# Mutating a helical minibinder against a hemerythrin-like protein

The starting design is a 63-residue minibinder whose two helices lie against the mostly helical surface of a hemerythrin-like domain-containing protein from unclassified Betaproteobacteria.

Target sequence: MDEQHKALVACISSIEQAVAQYDRQAADAAIARLADLAQVHFTLEECLMRILDYPGLAEHADHHMQFSVHLGTLQERFLTTDIFRDRIEFLHQWWDTHVLKQDKSYALHFLKYTAMGKA

Starting binder: PKSFLNEETKKIFEKFYEEFEEILKNIFKKSKKKMSKKKYRKIEEKYEKIMKLFEKLYKRLSQ

Structure prediction before any mutation:
């Protein structure tokens, strides 16, 4: 899933750049794009976790829901610039933590699953 | 439309699906001899949900 994570980070960076340029219309468009890409990514990731019998699936899906709720707050019409930037920074840090934490645990489970298939 | 995909996003979406399919092929290759019928049904169920999501998103692009 590394390529998907890279694409989502790039999308978050586009939001940050639009905000830095005071281009609210570009920021809103990038947020809508992120919402669609994130929905696809989370759906694919959860499917693989189900296929691999990953025990952390329920917790992971809950984190995905929390992300989606937070992203929805960015789509509210009357946010001040400061609040908007704070929520985008939280989004970026949430994403970094999610990838670091979940990627490691999921990768270890995948290796165990493929080793069992050989044994 | 709040969640409308553009052409660049469609290309990224296709790359997501290609990566997923490659991972799925590797999983099936490695586990073909050990996978139970119960696990196959779970996989089919999730795959169906993915295909429904893709269909919904592409239909929005057509409108």
């Amino acid at each position: 899933m590394d390529e998907q994570h890279k694409a989502l980070v790039a999308c978050i960076s586009s939001i940050e750049q639009a905000v830095a340029q005071y281009d609210r219309q570009a920021a809103d468009a990038a947020i809508a794009r992120l919402a669609d890409l994130a929905q696809v990514h989370f759906t694919l990731e959860e499917c693989l976790m189900r296929i691999l019998d990953y025990p952390g699936l329920a917790e992971h899906a809950d984190h995905h829901m929390q992300f989606s709720v937070h992203l929805g707050t960015l789509q509210e019409r009357f946010l001040t610039t400061d609040i908007f930037r704070d929520r985008i920074e939280f989004l970026h840090q949430w994403w970094d933590t999610h990838v670091l934490k979940q990627d490691k645990s999921y990768a270890l489970h995948f290796l165990k699953y493929t080793a069992m298939g050989k044994a | 439309p709040k969640s409308f995909l553009n052409e660049e996003t469609k290309k990224i979406f296709e790359k997501f699906y290609e990566e997923f399919e490659e991972i799925l092929k590797n999983i099936f290759k490695k586990s073909k001899k050990k996978m139970s019928k119960k696990k196959y049904r779970k996989i089919e169920e999730k795959y169906e949900k993915i295909m429904k999501l893709f269909e919904k998103l592409y239909k929005r692009l057509s409108q």

The binder's first helix runs from target R33, past a hydrophobic strip formed by L37, V40, L44 and L48, to target F110 and Y113. Its second helix returns alongside, from target D53 and R50 to D36.

Every structure here, and every gain, loss or neutral effect, is a computational estimate rather than a measurement. Each variant mutates the reference, meaning the best binder so far, and is compared with it.

## I12M + E19R

What happens when binder I12, which rests on target L37, and E19, which hydrogen-bonds to the target's M1–E3 backbone and Q4, both change?

The calculation disfavors the pair and finds no reliable binding arrangement. Arginine probably cannot replace a carboxylate that accepts hydrogen bonds at the start of a target helix.

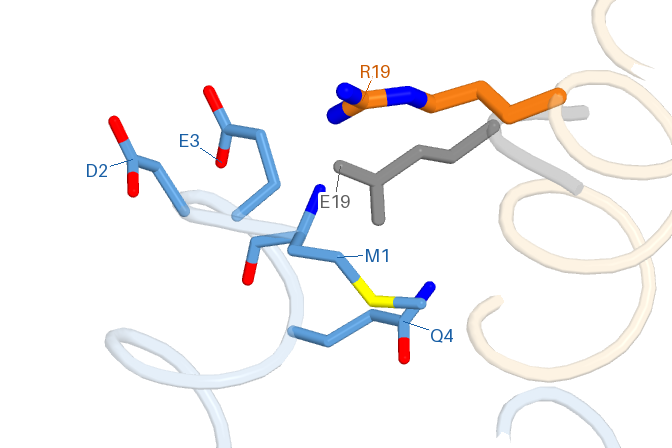
E19R near target M1, D2, E3 and Q4, with the old side chain gray, the new one orange and the target blue. Only one of the repeated predictions is pictured each time, with dashes for its possible hydrogen bonds; only those that persist from model to model count as bonds in the text.

## I27M + L53A

Binder I27 meets target I51, L52 and F110, while L53 covers target Q39, V40 and T43. How do methionine and alanine fare?

They are predicted to weaken binding, and the binder's placement becomes uncertain. Giving up branched hydrophobic side chains may loosen either patch.

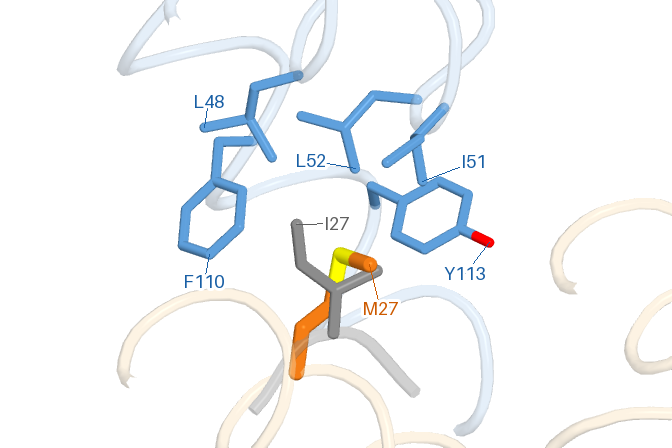
I27M among target I51, L52 and F110.

## F20R + I23L + K46A

Binder F20 lies over target L44, C47 and L48, I23 touches target M1 and L48, and K46 touches target C47. What does changing all three do?

This variant is disfavored by the calculation, with no dependable model of the complex. Arginine's charge on the hydrophobic strip is a plausible cause.

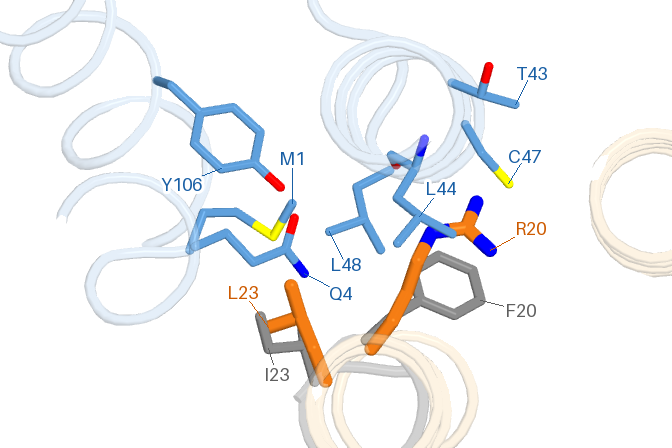
I23L and F20R near target M1, L44, C47 and L48, with the variant laid onto the earlier pose.

## F16M + F28I

Binder F16 sits among target Q4, A7, L37 and V40, whereas F28 has no lasting target contact. What follows from replacing both rings?

Binding is predicted to strengthen greatly, and this becomes the reference. M16 keeps the backbone hydrogen bond to target Q4 and trades target A7 for H41, while binder K42 gains a salt bridge to target D53. Flexible methionine may fit this recess better, although I28, still without steady contact, could contribute indirectly.

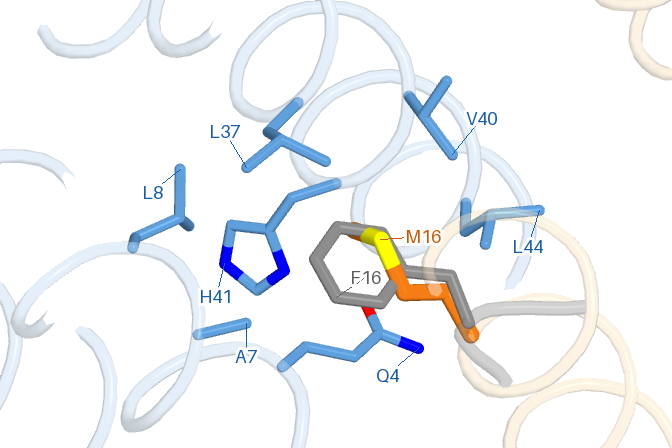
F16M among target Q4, L37, V40 and H41.

## T9V + F20M + K30H

What about mutating binder T9, F20 and K30, which touch target R33, the L44–L48 stretch and T114, respectively?

The calculation strongly disfavors the combination and cannot place it reliably. Methionine may cover the strip less well than a ring, but the other mutations could also be responsible.

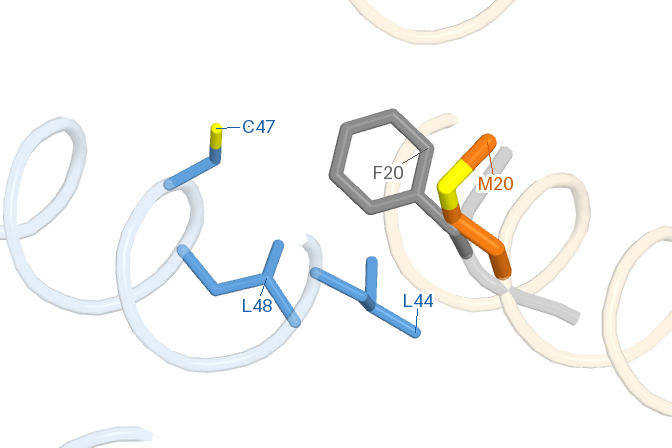
F20M beside target L44, C47 and L48.

## I23W + I27W + L57H

Binder I23 contacts target M1 and L48, I27 contacts target L52 and F110, and L57 skims target D36, Q39 and V40. What do two tryptophans and a histidine do here?

They are predicted to weaken binding sharply. W23 reaches target F110, W27 reaches target Y113 and T114, and H57 makes no steady contact. The binder shifts, losing contacts from L24 and K39 to target I51, which suggests that the large rings displace it.

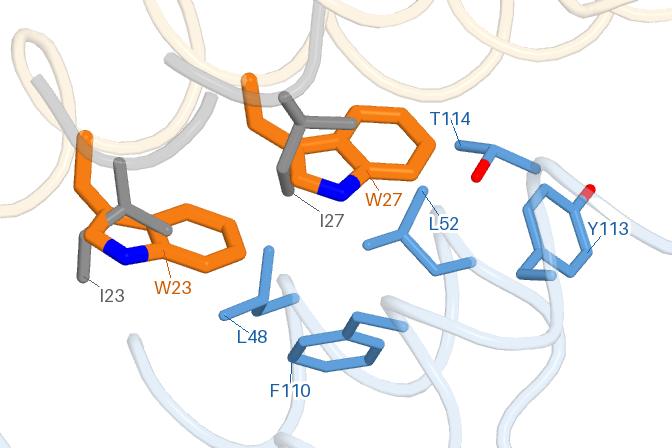
I27W and I23W near target L48, L52, F110 and Y113, with the old binder laid onto the new pose.

## E19W + K32R + L53S

Binder E19 hydrogen-bonds to the target's first residues, K32 grazes target M116, and L53 covers target V40 and T43. How does this trio of mutations fare?

It is heavily disfavored by the calculation and yields no trustworthy complex. Tryptophan cannot accept glutamate's hydrogen bonds and serine offers little hydrophobic surface, so both are suspects.

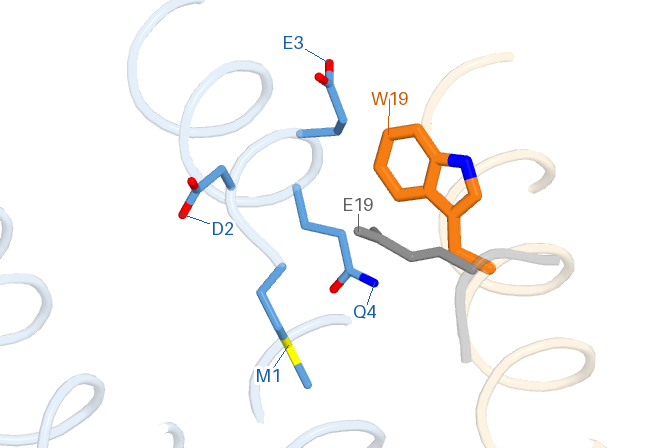
E19W near target M1, D2, E3 and Q4.

## F20Y + F54H + L61M

What if binder F20, on the hydrophobic strip, changes along with F54, on target V40, and L61, which brushes target D36?

Predicted binding is much weaker, and the arrangement is unresolved. Polar histidine may suit V40 poorly, but nothing separates its effect from the others.

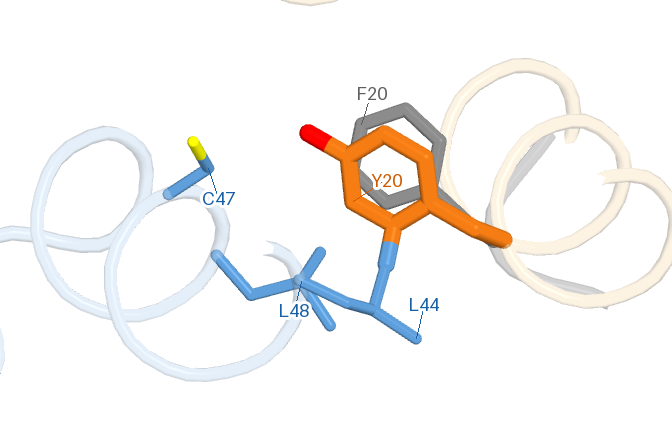
F20Y beside target L44, C47 and L48.

## K46E + I50G

Binder K46 sits close to the like charge of target R50, and I50 rests on target L44 and C47. What comes of reversing the charge and removing the isoleucine side chain?

Predicted binding is about unchanged, so the reference stays. E46 forms a salt bridge with target R50, while G50 keeps only faint contact. A gain and a loss may be cancelling.

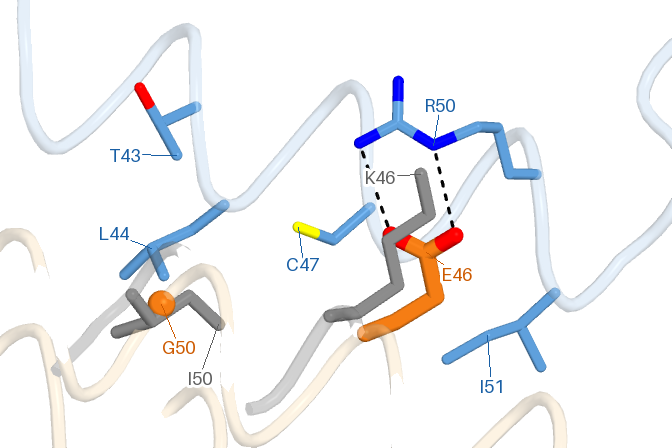
K46E and I50G near target L44, C47 and R50.

## S31F + K46E + K49I

Binder S31 has no steady partner, K46 faces target R50, and K49 grazes target T43. What do these mutations do together?

The calculation favors them, and all three enter the reference. F31 nestles against target Y113, T114, G117 and K118, E46 bridges to target R50, and I49 remains marginal. Added ring contact and complementary charge probably both help, although neither is isolated.

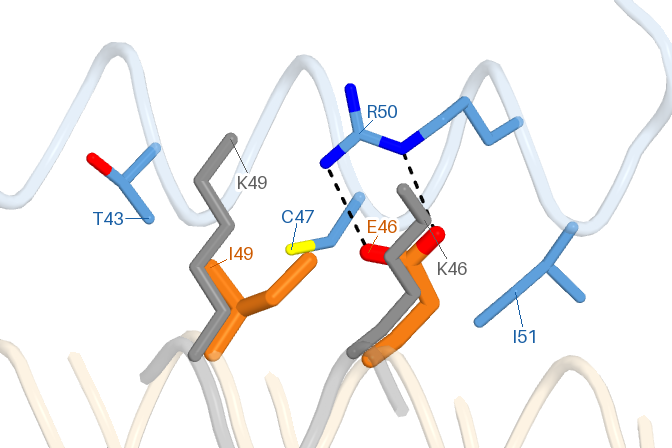
K46E and K49I near target T43, C47 and R50.

## F13W + I50M + F54D

Binder F13 touches target D36, L37 and V40, I50 touches target L44 and C47, and F54 touches target V40. How do their replacements fare?

Binding is predicted to weaken greatly. W13 and M50 keep the same partners, but D54 loses V40. A carboxylate beside this hydrophobic patch is a likely liability.

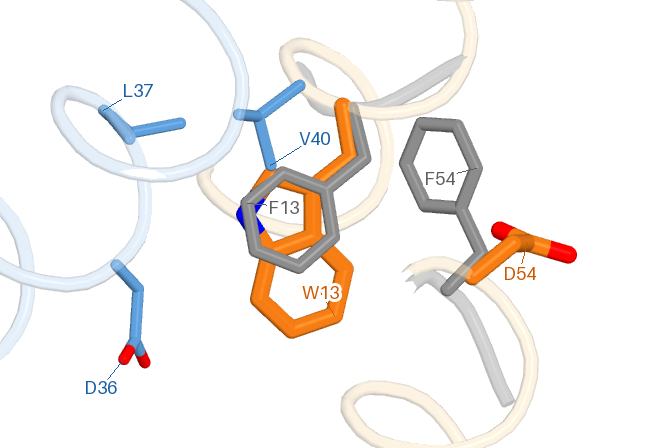
F13W and F54D near target D36, L37 and V40.

## F13V + E19I + E46W

What happens on replacing binder F13, over target D36, L37 and V40, together with E19 and E46, which bond to the target's N-terminus and R50?

The variant is strongly disfavored by the calculation. V13 retains only target V40, I19 merely touches target E3, and W46 keeps its neighbors without the salt bridge. Losing both polar anchors probably explains much of this.

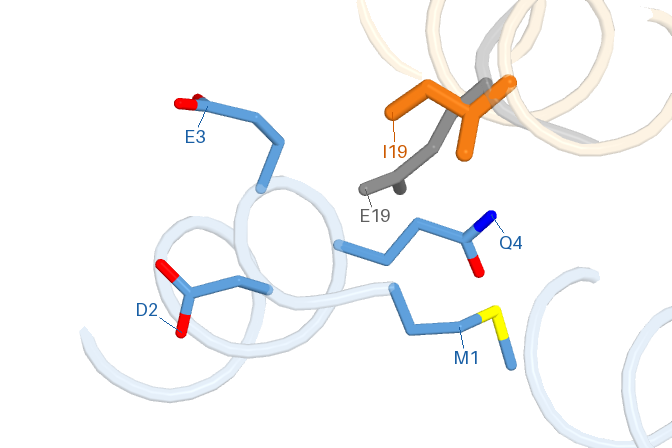
I19 replacing E19 beside target M1, D2, E3 and Q4.

## I23T + K42L

Binder I23 meets target M1 and L48, while K42 bonds to target D53 and the backbone of R50. What do threonine and leucine change?

The calculation is roughly indifferent, and the reference stands. T23 touches target L48 and F110, while L42 gives up both bonds. Those bonds may be worth little, or threonine may compensate.

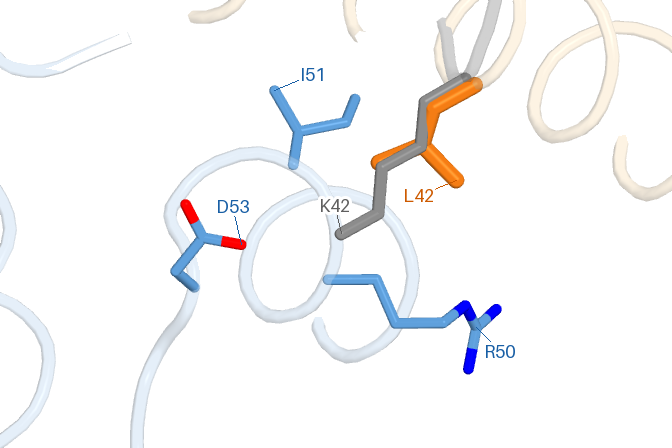
K42L near target R50, I51 and D53.

## F13H + F20L

Binder F13 covers target D36, L37 and V40, and F20 covers target L44 and L48. How do histidine and leucine compare?

They are predicted to weaken binding substantially. Both keep the same partners, so their own contacts do not explain the result. Binder M16 loses its hydrogen bond to target Q4 and its contact with H41, hinting at poorer seating.

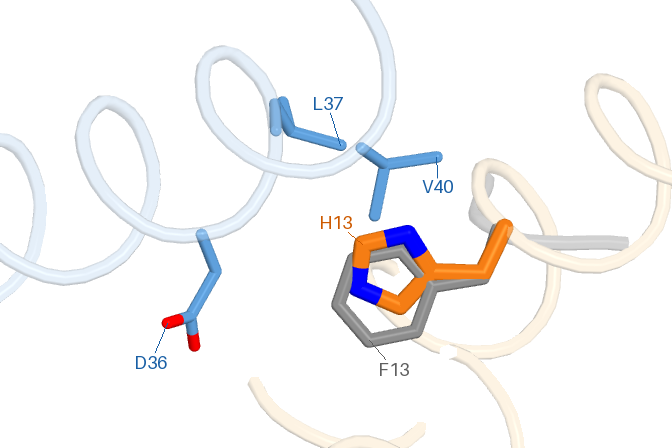
F13H beside target D36, L37 and V40.

## M16P + I27L + F31M

Binder M16 fills the recess by target Q4 and H41, I27 meets target L52 and F110, and F31 lies against target Y113. What does mutating them all do?

The calculation strongly disfavors it, leaving the binder's position uncertain. Proline lacks a backbone amide hydrogen and may distort the first helix, though the other mutations could add to the cost.

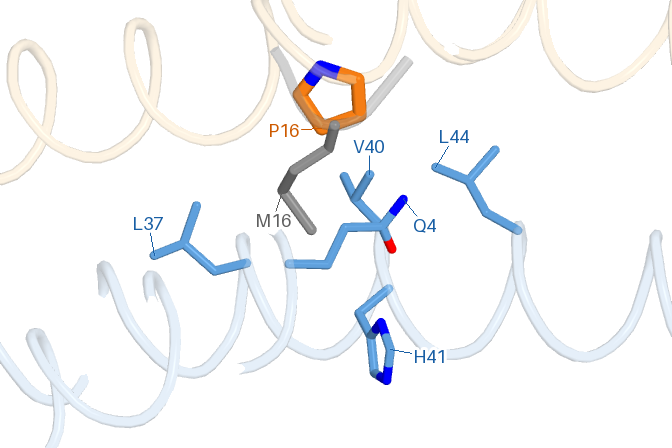
M16P near target Q4, L37, V40 and H41, with the variant laid onto the earlier pose.

## F13A + F20Y + I23T

What about changing binder F13, on target D36, L37 and V40, F20, on target L44 and L48, and I23, on target M1 and L48?

Binding is predicted to strengthen, making this the reference. A13 touches only target V40, Y20 adds target C47, and T23 keeps target L48. Binder T9 now reaches target R33 and L37, and M16 reaches target L8, so smaller side chains may let the helix settle closer. Tyrosine's presence also suggests that it was not the sole problem in F20Y + F54H + L61M.

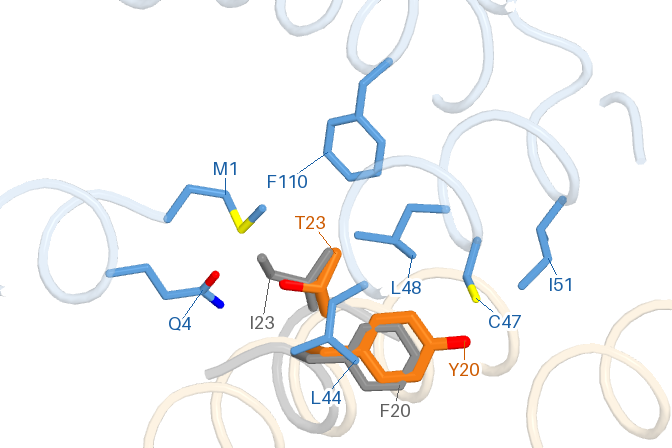
F20Y and I23T near target L44, C47 and L48.

## K42L + I50G

Binder K42 bonds to target R50 and D53, and I50 rests on target L44 and C47. What happens when these mutations are paired?

The pair is disfavored by the calculation. Both new residues only skim the target, and binder L24 loses target I51. Each mutation appeared in a neutral variant earlier, perhaps because its companion offset the loss.

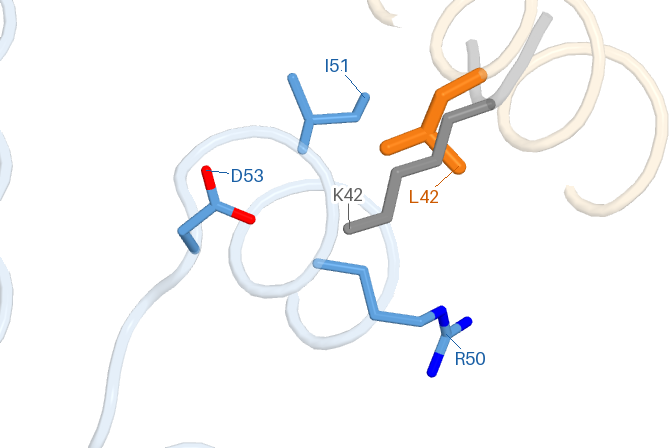
K42L near target R50, I51 and D53.

## Y20F + K42L + I50G

How does the same pair fare when binder Y20, over target L44, C47 and L48, also returns to phenylalanine?

Predicted binding is about level with the reference, which is kept. F20 has the same partners, L42 now rests on target I51, and G50 remains marginal. Phenylalanine thus seems to offset the pair's cost, so tyrosine's hydroxyl is not a general advantage.

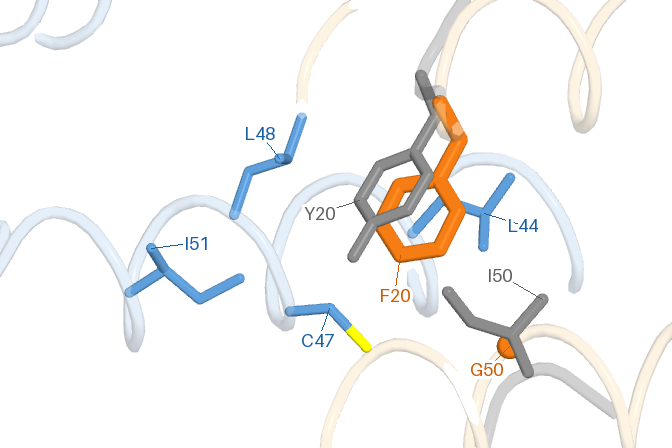
Y20F and I50G near target L44, C47, L48 and I51.

## T23N + M35L + K39M

Binder T23 touches target L48, loop residue M35 touches target A119, and K39 bonds to target I51, D53 and Y113. What does replacing them do?

The calculation sees little difference, and the reference remains. N23 keeps target L48, L35 has no steady partner, and M39 only brushes target I51. The lost bonds may count for little because they lie at the edge, where water can compete.

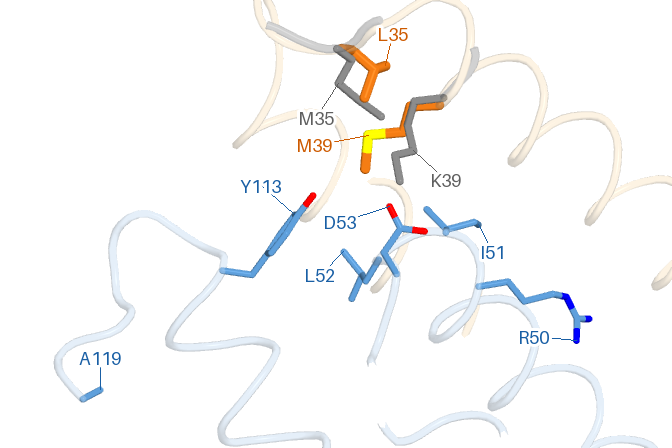
K39M and M35L near target I51, D53, Y113 and A119.

## The resulting design

The best design overall carries F13A + F16M + F20Y + I23T + F28I + S31F + K46E + K49I. It is predicted to bind much more strongly than the start, through a confidently modelled interface.

Final binder: PKSFLNEETKKIAEKMYEEYEETLKNIIKKFKKKMSKKKYRKIEEEYEIIMKLFEKLYKRLSQ

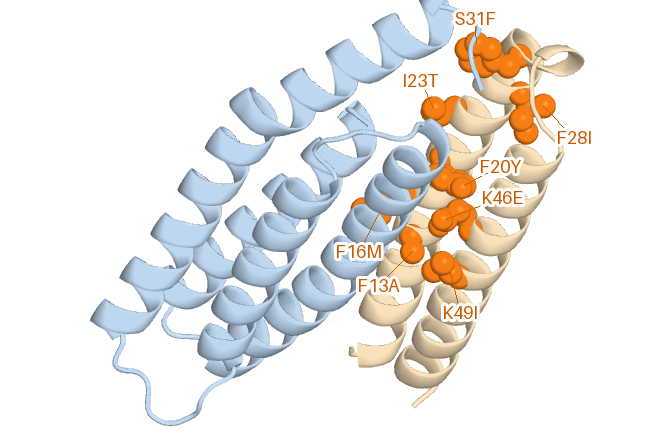
The final complex, with the target pale blue, the binder pale orange and side chains that differ from the start as orange spheres.

## What does this target want from a binder?

The predictions favor hydrophobic cover along the target's strip: binder methionine at 16 beside target L37 and H41, and phenylalanine or tyrosine at 20 over target L44 and L48. They also favor keeping binder I27 against target L52 and F110, and L53 and F54 on target V40. An aromatic ring at binder 31 extends the interface to target Y113. Alanine at binder 13 and threonine at 23 belong to the best design, although other residues at 13 fared poorly in their combinations.

Among polar contacts, the predictions favor binder glutamate at 19 for the target's N-terminus and at 46 for target R50. The bonds from binder K39 and K42 appear more negotiable.

The calculations argue against charged residues on the hydrophobic strip, paired tryptophans at binder 23 and 27, proline at 16, and removing the carboxylate at 19. Because every variant combines mutations, these preferences are inferences that may depend on the surrounding sequence.